# A nanobody against a bacterial DUF600 family protein

The nanobody covers a stretch of β-sheet and neighbouring helices on its target, a bacterial DUF600 family protein. The strands present valines and polar side chains, one helical region supplies a cluster of arginines, and another mixes acidic and aliphatic residues.

Target sequence: MTVDEIYLNIGRSIVNAIEDESWSEAKLNIEVVGTGVVSYNGEYTTDNNEVKNISVRNISRDIRNWIRELHDITTEGDSNKWNKAIFNLNAQGKFNMEFIWDQELHDEIVRLSKE

Starting nanobody sequence: QVQLVESGGGLVQPGGSLRLSCAASGFSLDSYLVNWVGWFRQAPGQGLEAVAAIEGDDGDLYYADSVKGRFTISRDNSKNTLYLQMNSLRAEDTAVYYCAAALDVPGYGYRRRRYWGQGTLVTVSS

Computed backbone of the complex, before any changes:
């Protein structure tokens, strides 16, 4: 799957998971722990400026595999590391992905957090 | 409070088997607040590797490619215990194995907390 195909699938899953018909913006917060454990949560803003949680049970289960593939593609060669990402989507279908390196998350899983 | 306690590590010959246990307290492994629960390992001189996990409350399973077909993750909700059955062990499986969980704190915007056990050593050697 290409990066563009992954983004489109993520976007469709977010739209399908939103239970309100009147919303303006949505966000999916993504974390990758170790080499492959994926977690996420989401929120959206209604046209009345109310912020609500996206029910993660409504999101396609394939999203974890899409995120793992995205991580593999975008971190190939070790030059572009990330362990967090924010996928932003508006109601007109425009989206972007912000990749984040969270050093505290990385350090938490280093062996010094174990005795 | 939240606690994870691993057991079942030890010395085993190549080709052997071990079962690791992780007793959880302070939360239920089948709670909808559990974002994931799983096993990680760290070999000497290596980074932390995700070995196997149960992702989401529906029980999606993740396995690292290096352990597929040999390791099985499971949970016993009545004992609130996570297991890792390790079969066909190899020298490369030698590591400290950690049980871990990520829980979403109830409330607006969900705040995620991660909890780690102290680890149990598995040594695979002749």

All structures and shifts in binding are computed from modelled interfaces, not measured. Numbering is sequential along each chain and follows no antibody scheme. Each design is built on and compared with the best so far, called the parent.

## 1. Y62P, Y110H, R112K and R114H

With these four changes, predicted affinity falls. In the parent, binder Y62 in CDR2 lies against target G36 and R68, and binder Y110 in CDR3 against target N53. Binder R112 and R114 pair with target E31, a role that mostly uncharged histidine would fill poorly. The variant has no reliable pose, and no single change can be blamed.

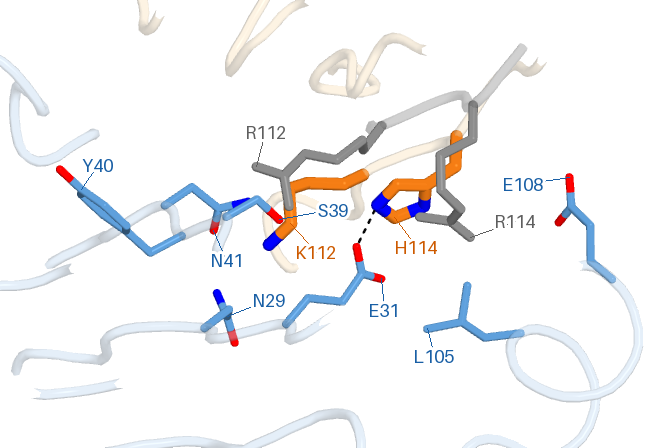
R114H and R112K near target E31, S39 and E108, with old side chains gray, new ones orange and target residues blue. These views use one predicted model apiece and draw its polar contacts as dashes; the discussion ignores those that don't recur across predictions.

## 2. N35G, D57R, D60R and Y62T

For this variant, we expect weaker binding than the parent's. Binder N35 in CDR1 originally hydrogen-bonds to target S39, while the CDR2 aspartates form salt bridges with target R57, R61 and R64. Placing arginines opposite arginines plausibly causes repulsion, although the new contacts are uncertain and the changes are not separated.

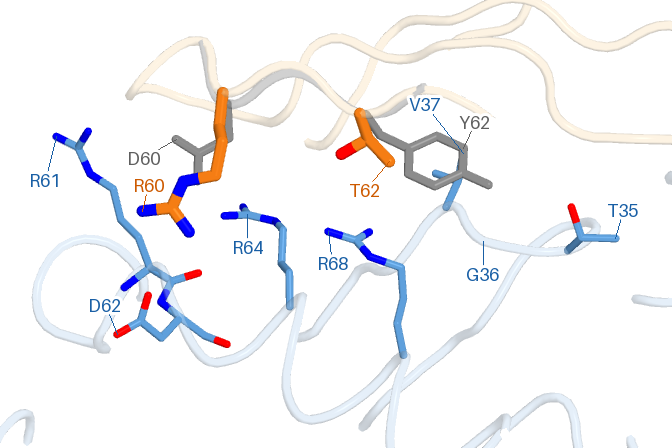
D60R and Y62T laid onto the parent's pose, near target G36, R61, R64 and R68.

## 3. R112T

The R112T variant is predicted to associate about as readily as the parent, which stays in place. The arginine forms a salt bridge with target E31 and hydrogen bonds to target S39 and the Y40 backbone. Threonine makes no lasting contact, suggesting that those polar interactions bring little net benefit.

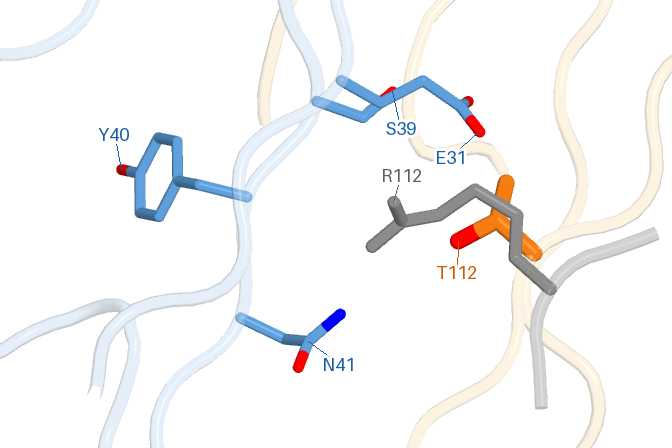
R112T beside target E31, S39, Y40 and N41.

## 4. Y108R

In the model, Y108R appears neutral and is not kept. This CDR3 tyrosine has no persistent contact with the target, which may explain the tolerance, though the arginine cannot be placed with confidence.

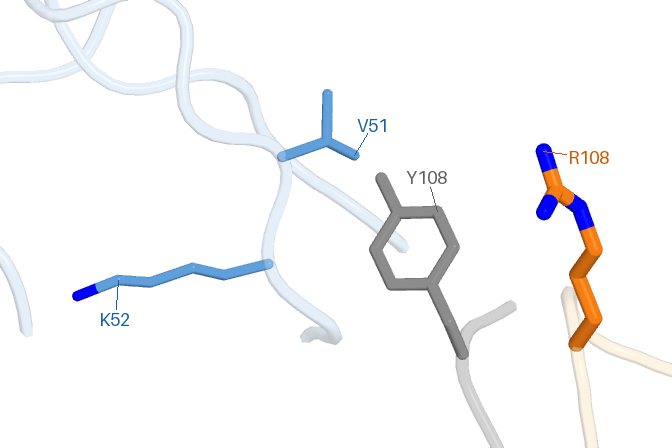
Y108R laid onto the parent's pose, near target V51 and K52.

## 5. Y62T, Y108F and R114Y

When these changes enter the parent, predicted binding declines. They remove the binder's Y62 ring from target G36 and R68, and the R114 charge from target E31 and E108. Either loss could matter, and the variant's pose is too uncertain to distinguish them.

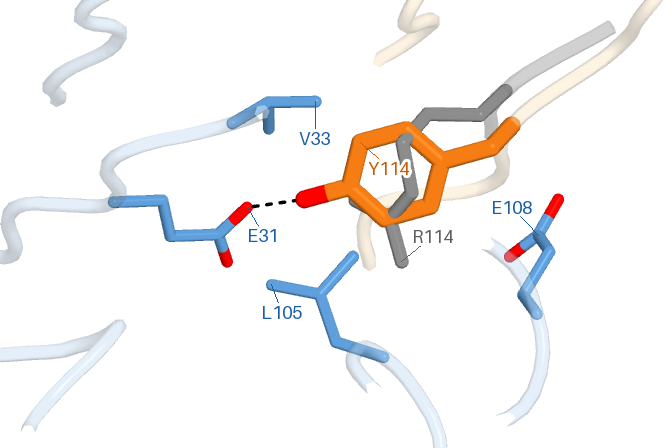
R114Y, one of three changes, near target E31, V33, L105 and E108.

## 6. R114Y

With R114Y alone, computed affinity drops. The arginine bridges target E31 and E108 and rests against target L105. Tyrosine's placement is unresolved, but the result suggests that this acidic site favors a positive charge. This change could by itself account for the decline in design 5.

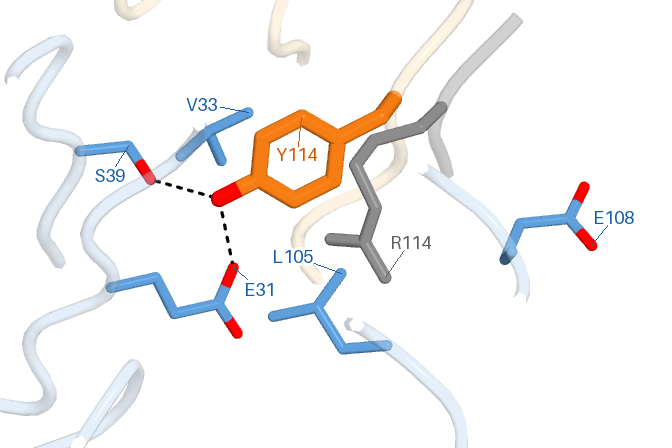
R114Y near target E31, S39, L105 and E108.

## 7. A53F, E55Q, D57E and G107Y

We expect this variant to bind more weakly than the parent. Binder E55 pairs with target R64 and R68 through a charge that glutamine lacks, whereas D57E preserves the charge facing target R57. Binder A53 only grazes target V37, and binder G107 has no stable contact. Lost charge or added bulk could be responsible, but no dependable pose settles the matter.

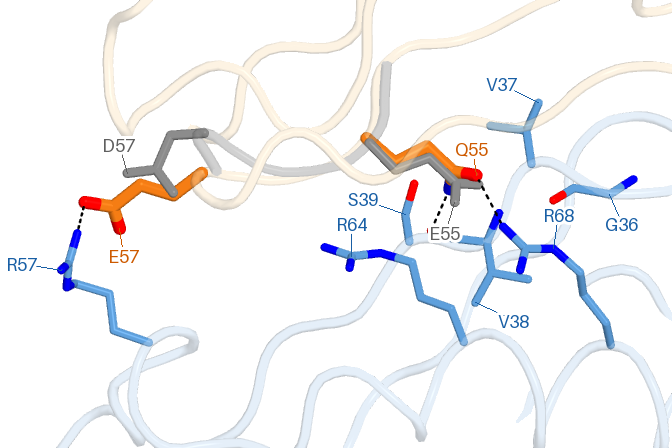
E55Q and D57E near target V38, R57, R64 and R68.

## 8. R112I

The R112I variant is predicted to associate more readily and becomes the parent. Isoleucine trades the arginine's polar bonds for packing against target S39, Y40 and N41. Since the smaller threonine brings no gain, nonpolar bulk fitted to the strand probably helps.

Elsewhere, binder N35 shifts its hydrogen bonding from target S39 to R64, and binder W36 bonds to target S39. Binder E55 loses its salt bridge with target R64 and its bond to the target V38 backbone.

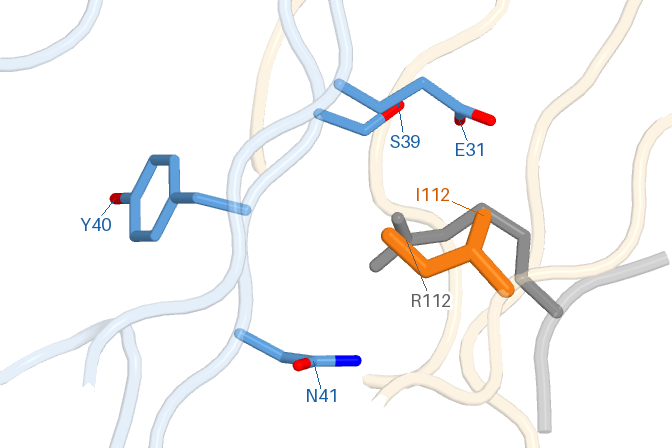
R112I beside target E31, S39, Y40 and N41.

## 9. N35Q, W36F, D58E and D104L

When these four changes are introduced, modelled binding improves, and all are carried forward. Binder Q35 keeps the asparagine's hydrogen bonds to target R64 and the Y40 backbone. Binder F36 still covers target V33 and V37 but gives up the bond to target S39.

Binder E58 adds packing to the salt bridge with target R61. In CDR3, L104 reaches target V56, where aspartate only brushed target Y40 and N41. Framework F40 and A50 also settle against target G34, with A50 making a backbone hydrogen bond. Closer packing may explain the gain, which belongs to the set as a whole.

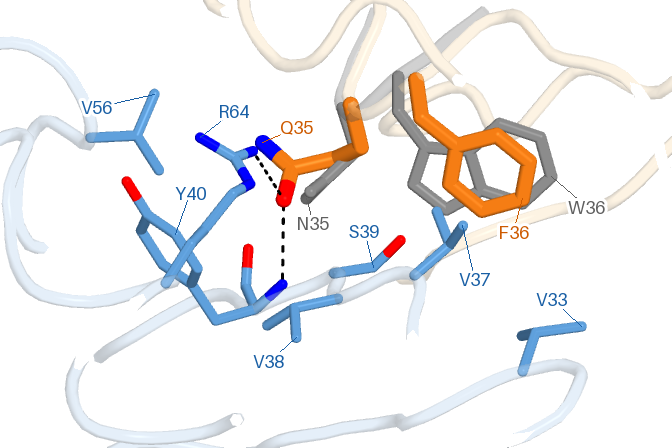
N35Q and W36F near target V33, V37, S39, Y40 and R64.

## 10. I112R

In the model, reverting with I112R appears to compromise binding. Arginine recovers its salt bridge with target E31 and hydrogen-bonds to target S39, N41 and the N29 backbone. However, binder Q35 loses a bond to target R64, and binder E55 loses its bond to the target V38 backbone, present again in this parent. The added polar contacts may not repay these losses and the cost of partly burying a charge.

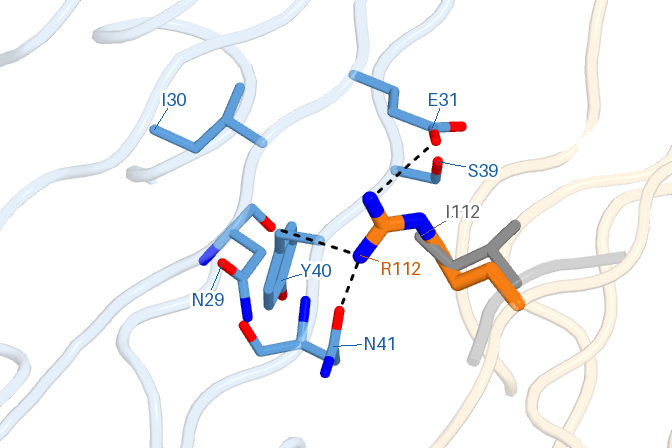
I112R among target N29, E31, S39, Y40 and N41.

## 11. G56Q

With G56Q in CDR2, predicted affinity decreases. Glycine scarcely meets target R64, whereas glutamine hydrogen-bonds to it. Meanwhile, binder Q35 loses its side-chain bond to that arginine, and binder A50 shifts from target G34 to T35. The new side chain may compete with an existing partner.

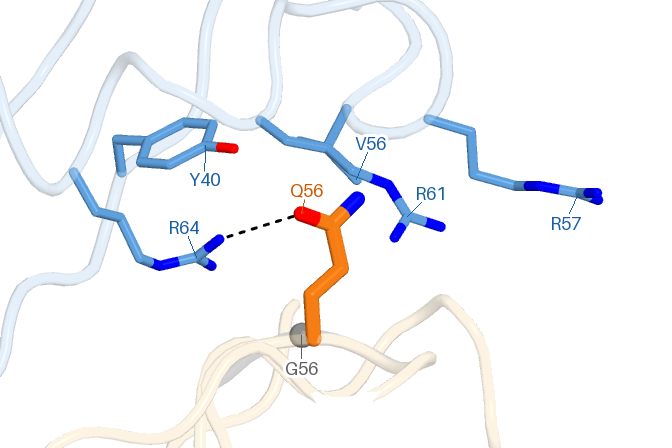
G56Q near target R57, R61 and R64.

## 12. L29I

For the L29I variant, we expect stronger binding, and it becomes the parent. Neither leucine nor isoleucine holds a contact with the target at this CDR1 position, so the contacts do not explain the gain.

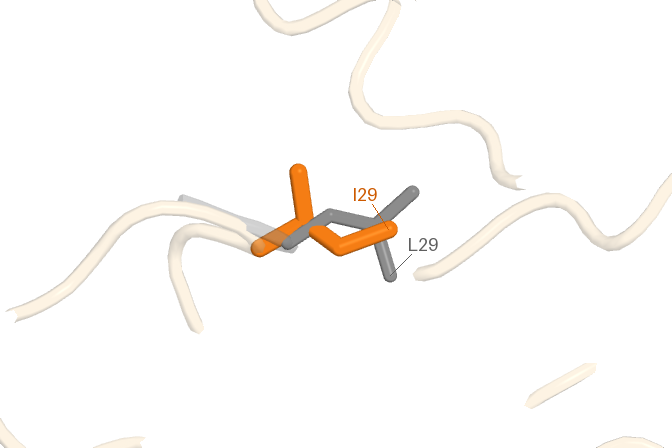
L29I, with no target residue close enough to be drawn.

## 13. Q35N

The Q35N variant is predicted to associate far less readily than the parent. Asparagine retains the same kinds of contact with target S39, Y40 and R64, so these do not explain so large a drop. Elsewhere, binder F36 and A50 gain contacts, but the binder Y110 backbone loses its hydrogen bond to target N53. The shorter side chain may reach its partners only by shifting the nanobody.

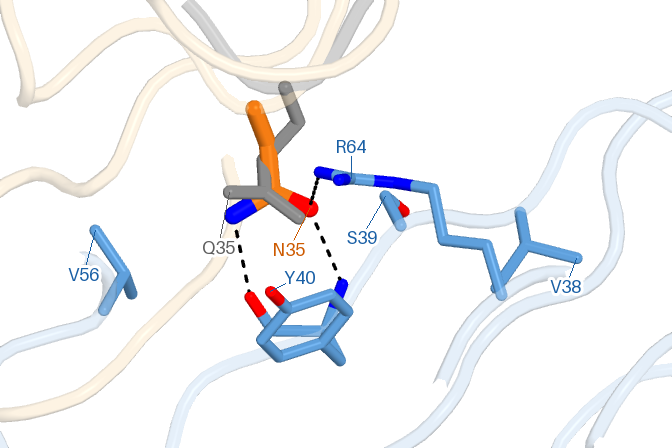
Q35N beside target S39, Y40 and R64.

## 14. Q35L

In the model, Q35L appears to weaken binding severely. Leucine still rests on target S39, but the hydrogen bonds to target R64 and the Y40 backbone disappear. Binder L104 also leaves target V56, and binder Y110 loses its bond to target N53. Similar bulk seems to be no substitute for an amide that both donates and accepts hydrogen bonds.

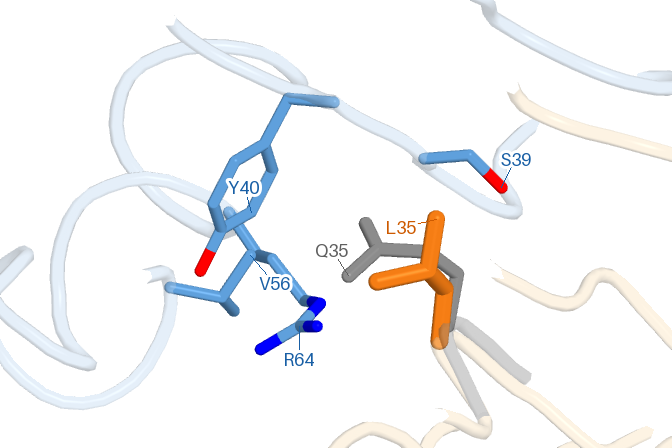
Q35L near target S39, Y40, V56 and R64.

## 15. E58D

When E58D is introduced, computed binding declines. Aspartate preserves the salt bridge with target R61 but no longer lies against its side chain. Glutamate's extra methylene probably allows a fit that charge alone does not provide.

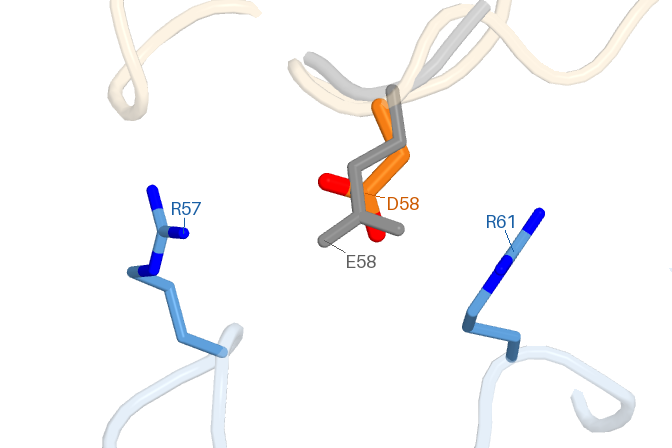
E58D near target R57 and R61.

## 16. S28P, D57S and R111E

With these three changes, predicted affinity rises, and the design becomes the parent. D57S gives up a salt bridge with target R57. Binder position 28 has no sustained contact before or after, and position 111 only skims target N41 in either form. The contacts leave the gain unexplained. Proline might stiffen CDR1, but no change is tested alone.

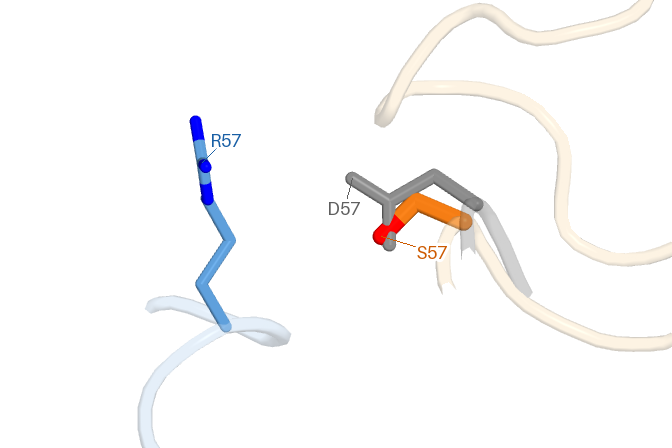
D57S beside target R57.

## 17. E58N

For the E58N variant, we expect weaker binding than the parent's. Both side chains lie against target R61, and glutamate shows no steady salt bridge in this parent. It may still attract the nearby arginines at longer range. Together with E58D, this suggests that length and charge both matter.

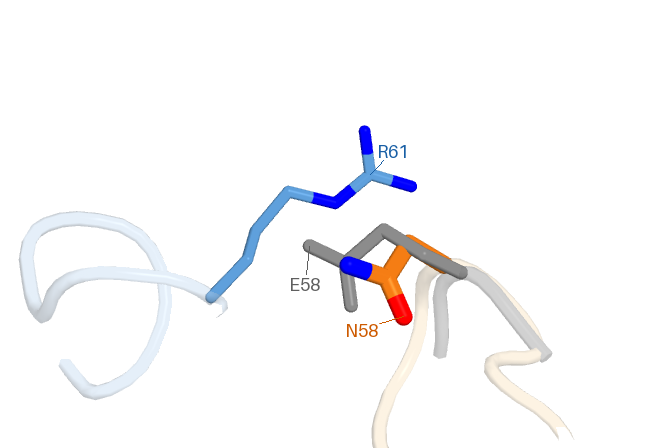
E58N beside target R61.

## 18. Q35H

The Q35H variant is predicted to associate much less readily than the parent. Glutamine fits against target S39 and Y40 while bonding to target R64 and the Y40 backbone. Histidine yields no trustworthy pose, and its rigid ring may be unable to reproduce that geometry.

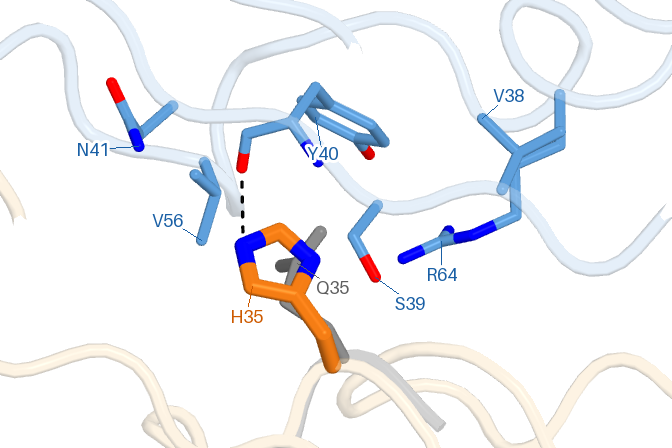
Q35H near target S39, Y40, N41 and R64.

## The final design and what the target favors

Design 16 is the best overall and is predicted to bind far better than the starting nanobody, with a confidently modelled interface. It carries S28P, L29I, N35Q, W36F, D57S, D58E, D104L, R111E and R112I.

Final sequence: QVQLVESGGGLVQPGGSLRLSCAASGFPIDSYLVQFVGWFRQAPGQGLEAVAAIEGSEGDLYYADSVKGRFTISRDNSKNTLYLQMNSLRAEDTAVYYCAAALLVPGYGYEIRRYWGQGTLVTVSS

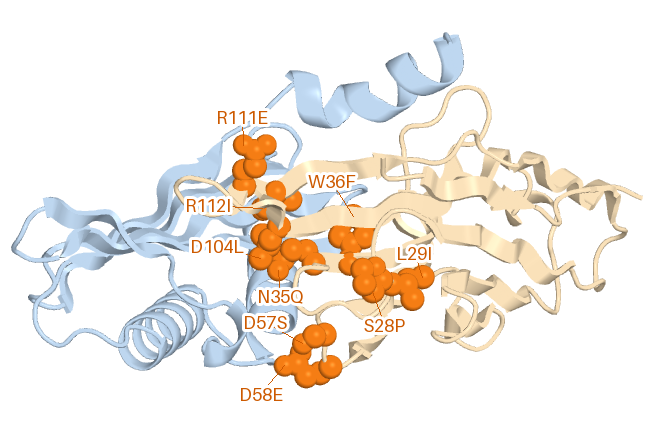
The whole final complex, with the target pale blue, the binder pale orange and side chains that differ from the start as orange spheres.

The predictions most strongly favor glutamine at binder position 35, linking the target's Y40 backbone and R64. They also favor isoleucine at 112 against target S39 to N41, arginine at 114 between target E31 and E108, and glutamate at 58 beside target R61.

Other contacts support the modelled interface without being tested singly. Binder E55 and D60 pair with target R68 and R61, respectively. Binder F36, F40 and Y62 surround target V37, binder L104 meets target V56, and framework L48 and W116 cover target I109.

The predictions disfavor asparagine, leucine or histidine at binder position 35, shorter side chains at 58, tyrosine at 114 and, less certainly, arginines facing the target's basic cluster. They also argue against adding polar contacts that displace existing ones, as glutamine at 56 and arginine at 112 do.